Nanobody mutations against an Actinosynnema ANTAR domain-containing protein

Target, the ANTAR domain-containing protein from Actinosynnema: MSSDQQHPTTDEQALRQELAEAQATLRQLRSAMPTNRLIGVATGIIAERLRVTPERALDTLVRASQNDNRKLRDVAMDVVNEHRGLTTLDG

Starting nanobody, numbered sequentially like the target: QVQLVESGGGLVQSGDSLRLSCTASGRSVSGFIMGWYRQAPGKRRELVADIDSRGNTRYADSVKGRFTISRDNTKDTVYLQMNSLKPEDTAVYYCNALDTRNFPEYWGKGTQVTVSS

Here is the predicted structure of the unmutated complex.
Amino acid sequence: MSSDQQHPTTDEQALRQELAEAQATLRQLRSAMPTNRLIGVATGIIAERLRVTPERALDTLVRASQNDNRKLRDVAMDVVNEHRGLTTLDG
Amino acid sequence: QVQLVESGGGLVQSGDSLRLSCTASGRSVSGFIMGWYRQAPGKRRELVADIDSRGNTRYADSVKGRFTISRDNTKDTVYLQMNSLKPEDTAVYYCNALDTRNFPEYWGKGTQVTVSS
Repeated sequence: MSSDQQHPTTDEQALRQELAEAQATLRQLRSAMPTNRLIGVATGIIAERLRVTPERALDTLVRASQNDNRKLRDVAMDVVNEHRGLTTLDG
Repeated sequence: QVQLVESGGGLVQSGDSLRLSCTASGRSVSGFIMGWYRQAPGKRRELVADIDSRGNTRYADSVKGRFTISRDNTKDTVYLQMNSLKPEDTAVYYCNALDTRNFPEYWGKGTQVTVSS
């Protein structure tokens, strides 16, 4: 049998590296977004997910910010990143 | 994951009081925002009250001064004391739990509260 096929683990590792680099770039671009725009995007995501009005979705984000003692921008950033499947690997 | 079980609903007369309880199981909800929502026939589900993990509360204008929300994190339970009930308080009351880190939301099955005039 001819052809020394590429080892599957090497191809998988290269693809994982490209994905990680693309995700890092998207996070960098999102971190440059003006705060009000980022909050608006996050509000839209939460409104759809919870099936509530945008006003109530924004209220939910504000309550989460207060509950967790986090800046609203950071709460919104996490929502946007997780919605697009840019979940950081824990551990 | 998290199951929420409400109790304490029923049929009462205008001016009466009821106390609703909601107990969470599956995992601790001490870090969650816990709340009560209600839905009357033909109306949208609305917030009645919520309480955050640090004990800060808020209320719908229609229930301020009559309803009190509280929580006991050692029992993973949230309460709604409903005083001076009015016929317009008639609704199914739903317990809600929101994990604010990644926003999974859990709902109870609801308990009926009916206030006769």

All structures here were computed, and each effect on binding is a prediction model's judgment of the interface rather than a measurement.

1. T100->K/N102->D/E105->I underperformed the parent, the starting nanobody, by a wide margin in silico. In the parent's CDR3, T100 lay against target A64 and N67 and hydrogen-bonded to N67 and D68, N102 grazed target R49, and E105 touched target L50. The mutant could not be placed reliably, so its contacts are unknown. A long lysine may have been a poor substitute for threonine's compact hydroxyl and methyl.

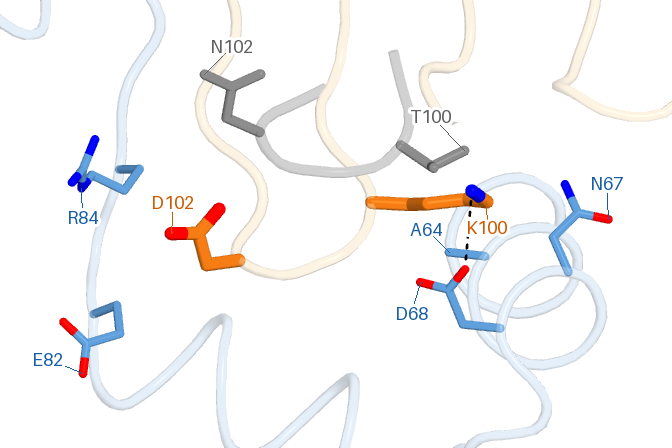
T100->K and N102->D near target A64, N67 and D68, with old side chains gray, new ones orange and target residues blue. In every panel, a dashed line is a polar contact in that particular model; the text goes by what most predictions agree on, which may be fewer bonds.

2. F32->Y/S53->L/F103->Y also fell far short of the parent in silico. F103 had sat in a largely hydrophobic patch formed by target I46, T60, L61, A64, V75 and V79, where tyrosine's hydroxyl might lack a partner. In CDR2, leucine could not reproduce the side-chain hydrogen bond from S53 to target N67. F32 in CDR1 had only brushed N67. No dependable complex emerged to separate these effects.

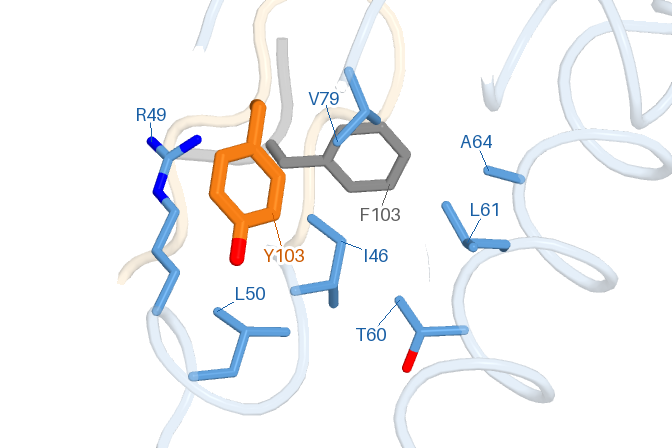
F103->Y laid onto the parent's pose, among target I46, T60, L61, A64 and V79.

3. D50->W/D52->M/T100->N heavily underperformed in silico, and its binding mode was unresolved. Both CDR2 aspartates had formed salt bridges with target R63, and D52 had also rested on N67. Replacing them with uncharged, bulkier residues probably left that arginine without its partners, although T100 changed too.

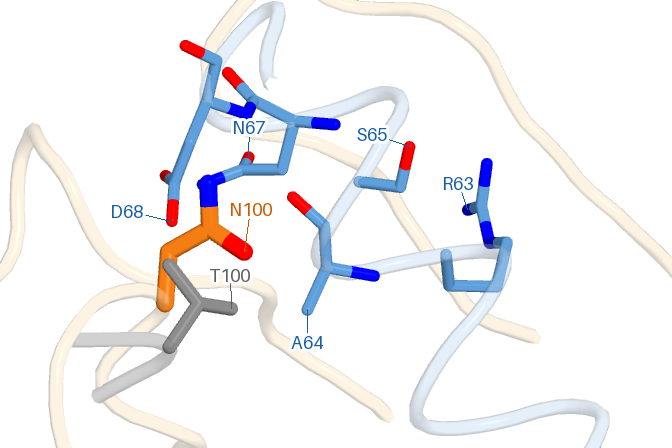
T100->N laid onto the parent's pose, beside target R63, A64, N67 and D68.

4. With I33->L/D50->L/T100->S, the design again underperformed severely in silico. I33 in CDR1 had lain against target R63 and N67. Two of the swaps looked conservative, but leucine branches differently from isoleucine, and serine lacks threonine's methyl. The third removed a salt bridge to R63. With the pose uncertain, any of them could have mattered.

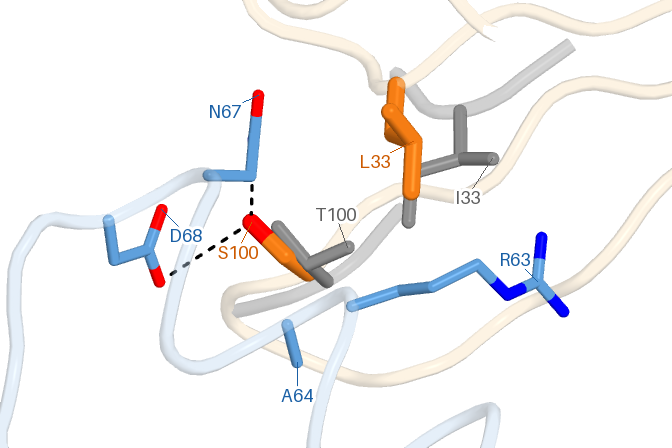
T100->S and I33->L with target R63, A64, N67 and D68.

5. G31->Y/F32->Y/R54->Y underperformed the parent in silico. The backbone of G31 in CDR1 had hydrogen-bonded to target N67, while F32 and R54 had made only glancing contacts, the latter with target Q66, N67 and N69. The model found no convincing placement. Tyrosines may have crowded this end of the target helix or changed the loop shape that glycine allowed.

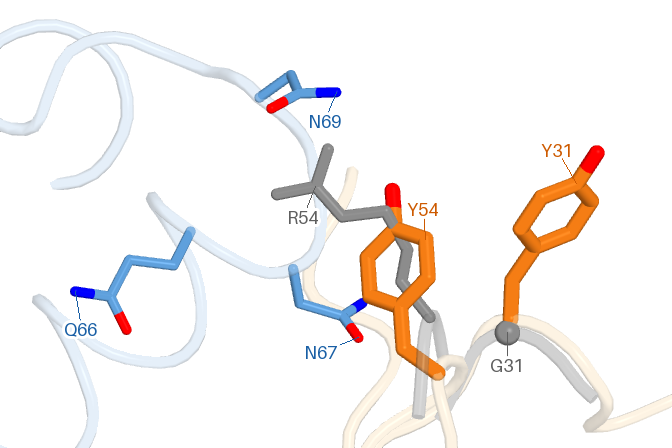
R54->Y and G31->Y near target Q66, N67 and N69.

6. The CDR3 combination T100->N/F103->V/E105->F underperformed in silico as well, with no trustworthy pose. Valine is hydrophobic but probably too small to span the patch that F103 had covered. The design also altered the hydrogen-bonding residue facing target N67 and D68 and put a ring where E105 had met target L50.

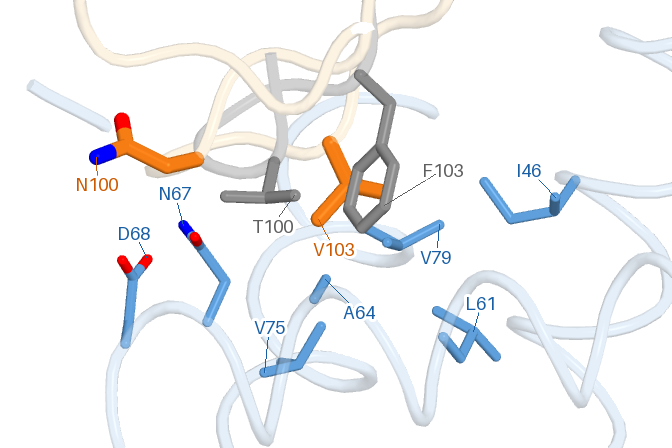
F103->V and T100->N with target I46, L61, A64, N67, D68, V75 and V79.

7. In silico, the parent outperformed R54->N/N56->E/E105->Y. Y105 kept the contact with target L50 and added R49, and binder Y37 and W107 picked up target V52 and L50, respectively. Binder E56 retained the backbone hydrogen bond to target R63, while N54 only skimmed N67. However, the D52 salt bridge to R63 disappeared, as did the hydrogen bonds from G31 and T100 to N67, and binder R45 approached the similarly charged target R51. Extra peripheral packing apparently did not compensate for the central polar contacts.

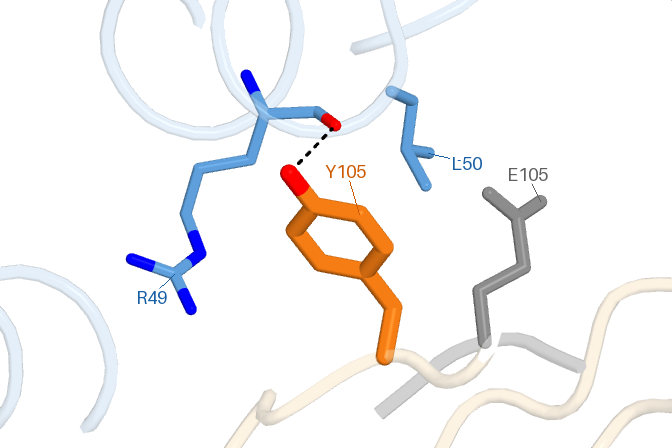
E105->Y beside target R49 and L50.

8. D50->V/N56->S/R58->Y underperformed badly in silico. All three CDR2 residues had engaged target R63: D50 by a salt bridge, N56 by a backbone hydrogen bond, and R58 by packing against it despite their shared charge. R58 had also paired with target D59. The mutant's position was indeterminate, plausibly because two salt bridges went at once.

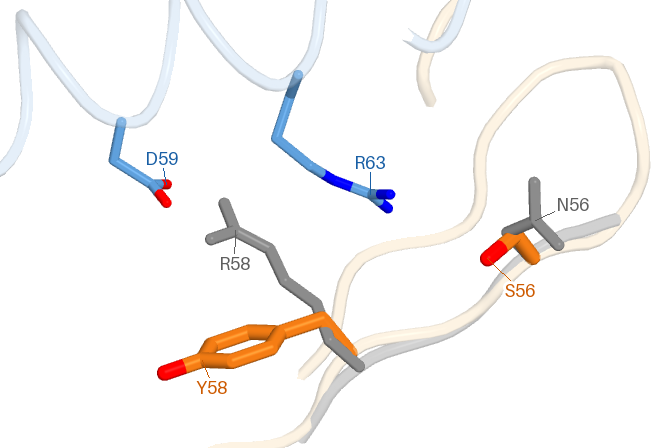
R58->Y and N56->S laid onto the parent's pose, with target D59 and R63.

9. F32->L/D52->N/R58->I was another large underperformer in silico and yielded no reliable structure of the complex. Asparagine preserved the size of D52 but not its charge, and isoleucine could not pair with target D59. Losing charge complementarity to target R63 and D59 seemed a likelier cause than changing the marginal F32.

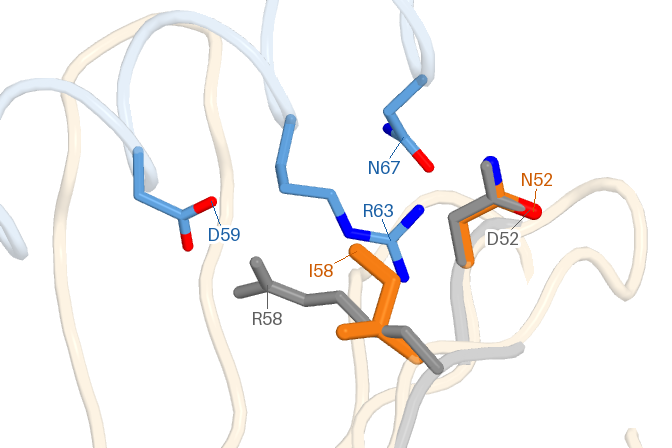
R58->I and D52->N laid onto the parent's pose, with target D59, R63 and N67.

10. S53->Q/N102->H/F103->L underperformed the parent in silico, and the model could not settle on a pose. Glutamine can hydrogen-bond, but it may have been too long for the close approach of S53 to target N67. Leucine offered the hydrophobic patch less surface than a phenyl ring. N102 had had little contact to lose.

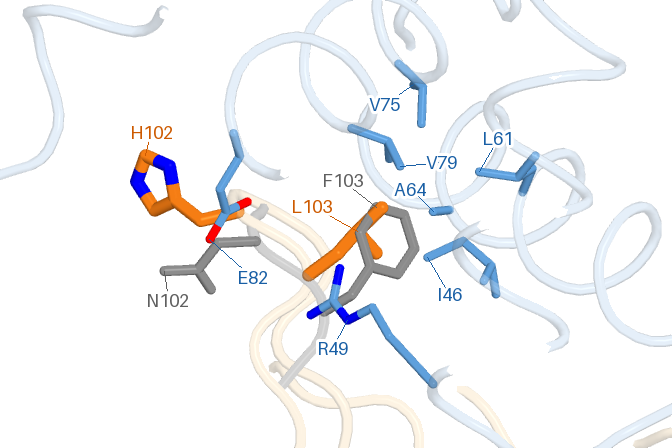
F103->L and N102->H with target I46, R49, L61, A64, V75 and V79.

11. For F32->Y/L98->F/R101->I, the outcome in silico was marked underperformance without a credible pose. Only L98 in CDR3 had made a substantial contact, against target T60, since F32 was peripheral and R101 had no stable partner. A ring at position 98 might not have fitted, but the contacts did not establish a cause.

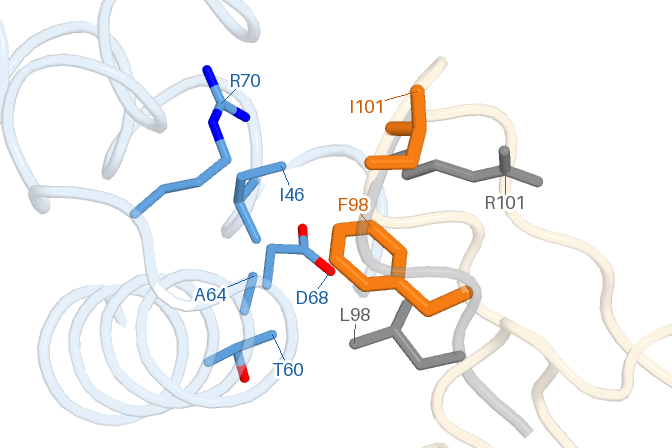
L98->F and R101->I with target I46, T60, A64, D68 and R70.

12. M34->L/I51->L/R54->N outperformed the parent in silico and became the new parent. Where R54 had only grazed the target, N54 hydrogen-bonded to the backbone of Q66 and N67. A short amide suits the exposed backbone at a helix end. Position 34 in CDR1 had no lasting target contact before or after, and position 51 in CDR2 lost its faint touch on target R63. N54 was the visible gain, but in design 7 it had formed neither bond, so any benefit probably depended on its surroundings.

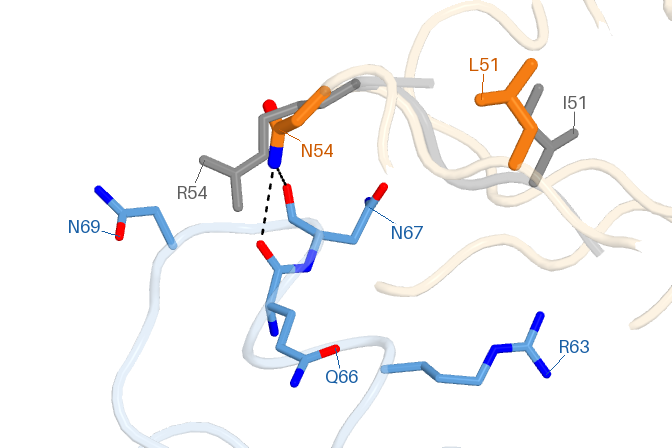
R54->N and I51->L with target R63, Q66, N67 and N69.

13. L51->I/R58->K/N102->A underperformed this new parent in silico. Lysine kept the positive charge but lost both the salt bridge to target D59 and the packing on R63, ending up near the positive target R56. N54 also lost its bond to Q66. A102 gained a backbone hydrogen bond to target R49, E105 gained contact with target L50, and I51 stayed off the interface. The losses suggested that arginine's reach and flat guanidinium group mattered beyond its charge.

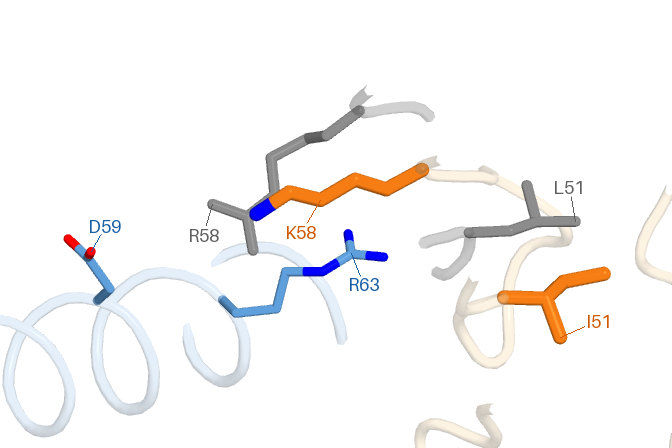
R58->K and L51->I with target D59 and R63.

14. G31->A/S53->P/T100->V underperformed sharply in silico and could not be positioned with any certainty. All three original residues had hydrogen-bonded to target N67. Proline has neither a backbone NH nor a hydroxyl, valine mimics threonine's shape without its hydroxyl, and alanine restricts the backbone more than glycine. Together they probably dismantled much of that network.

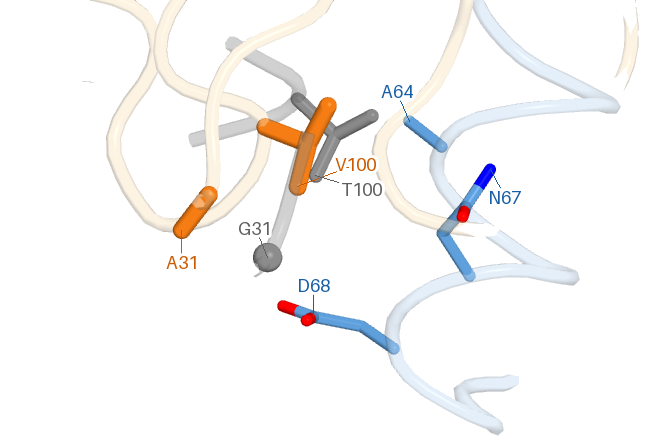
T100->V and G31->A near target A64, N67 and D68.

15. The parent far outperformed D50->H/S53->G/T100->Y in silico. Histidine removed a negative charge facing target R63, glycine removed a hydroxyl facing N67, and tyrosine put a large ring where threonine had fitted against A64. These were plausible liabilities, though the mutant's pose was too doubtful to confirm them.

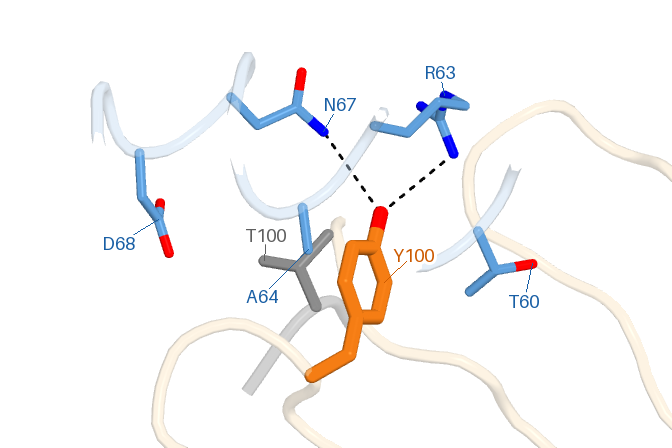
T100->Y with target T60, R63, A64, N67 and D68.

16. L51->I/N102->A/P104->T outperformed the parent by a wide margin in silico and was carried forward. The restored I51 brushed target R63, A102 grazed R49 as asparagine had, and T104 lightly touched target L50, whereas proline had had no stable contact. Such small changes did not explain the gain. Design 13 had shared the first two mutations, which pointed to keeping R58, adding T104, or both. Removing proline might have let CDR3 settle more favorably around the neighboring F103.

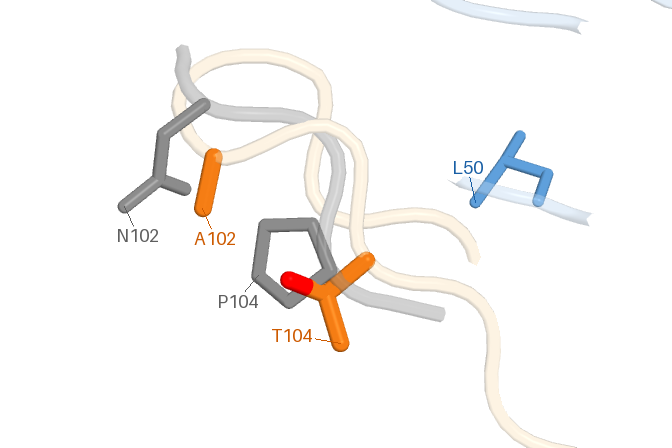
N102->A and P104->T with target L50.

17. G31->I/D52->N/T100->D greatly underperformed that parent in silico. I31 lost the backbone hydrogen bond to target N67. N52 still packed on N67 and gained a hydrogen bond to it, but gave up the salt bridge to R63. D100 kept contact with A64 and a bond to N67, yet now placed a negative charge beside target D68, which threonine had hydrogen-bonded. N54 also lost its bond to the N67 backbone, and F103 lost target V75. Charge mismatch and a loosened network probably both contributed.

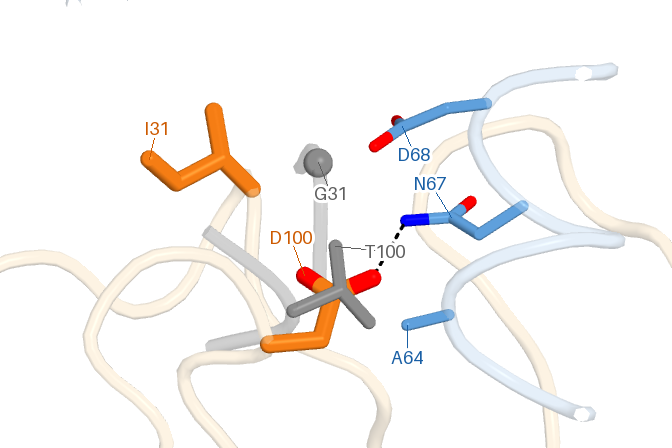
T100->D and G31->I with target A64, N67 and D68.

Design 16 was the best overall, far outperforming the starting nanobody in silico with a confidently predicted interface. Its net mutations were M34->L/R54->N/N102->A/P104->T. In its model, N54 bonded to the backbone of target N67, while binder Y37 packed on target R56 and E105 formed a salt bridge with that same arginine.

Final sequence: QVQLVESGGGLVQSGDSLRLSCTASGRSVSGFILGWYRQAPGKRRELVADIDSNGNTRYADSVKGRFTISRDNTKDTVYLQMNSLKPEDTAVYYCNALDTRAFTEYWGKGTQVTVSS

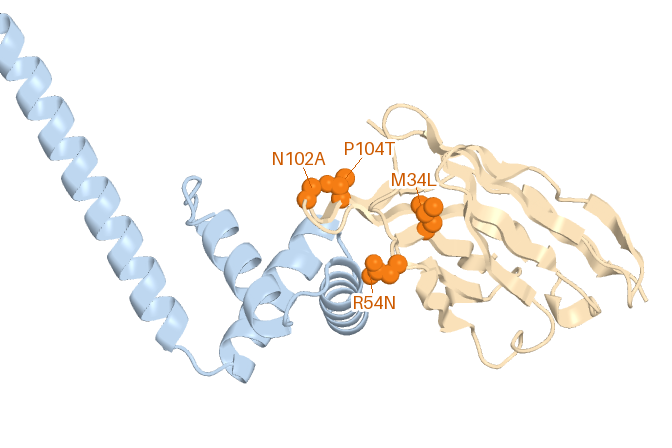
The final complex, with the target pale blue, the binder pale orange and side chains that differ from the start as orange spheres.

The predictions favored a binder that served three parts of this target, although no mutation was tested alone. The hydrophobic patch around target I46, L61, A64, V75 and V79 suited phenylalanine at binder position 103, with L98 nearby on target T60. The charged pair of target R63 and D59 suited aspartates at 50 and 52 and arginine at 58. Target N67 and D68 suited compact hydrogen-bonding residues, namely G31 through its backbone, S53, N54 and T100, with I33 packing alongside.

The predictions disfavored designs that neutralized either aspartate, replaced R58 even with lysine, shrank or hydroxylated F103, or replaced G31, S53 or T100, including one that put an acid beside target D68. The predicted gains came from leaving that core intact and changing residues at its edges.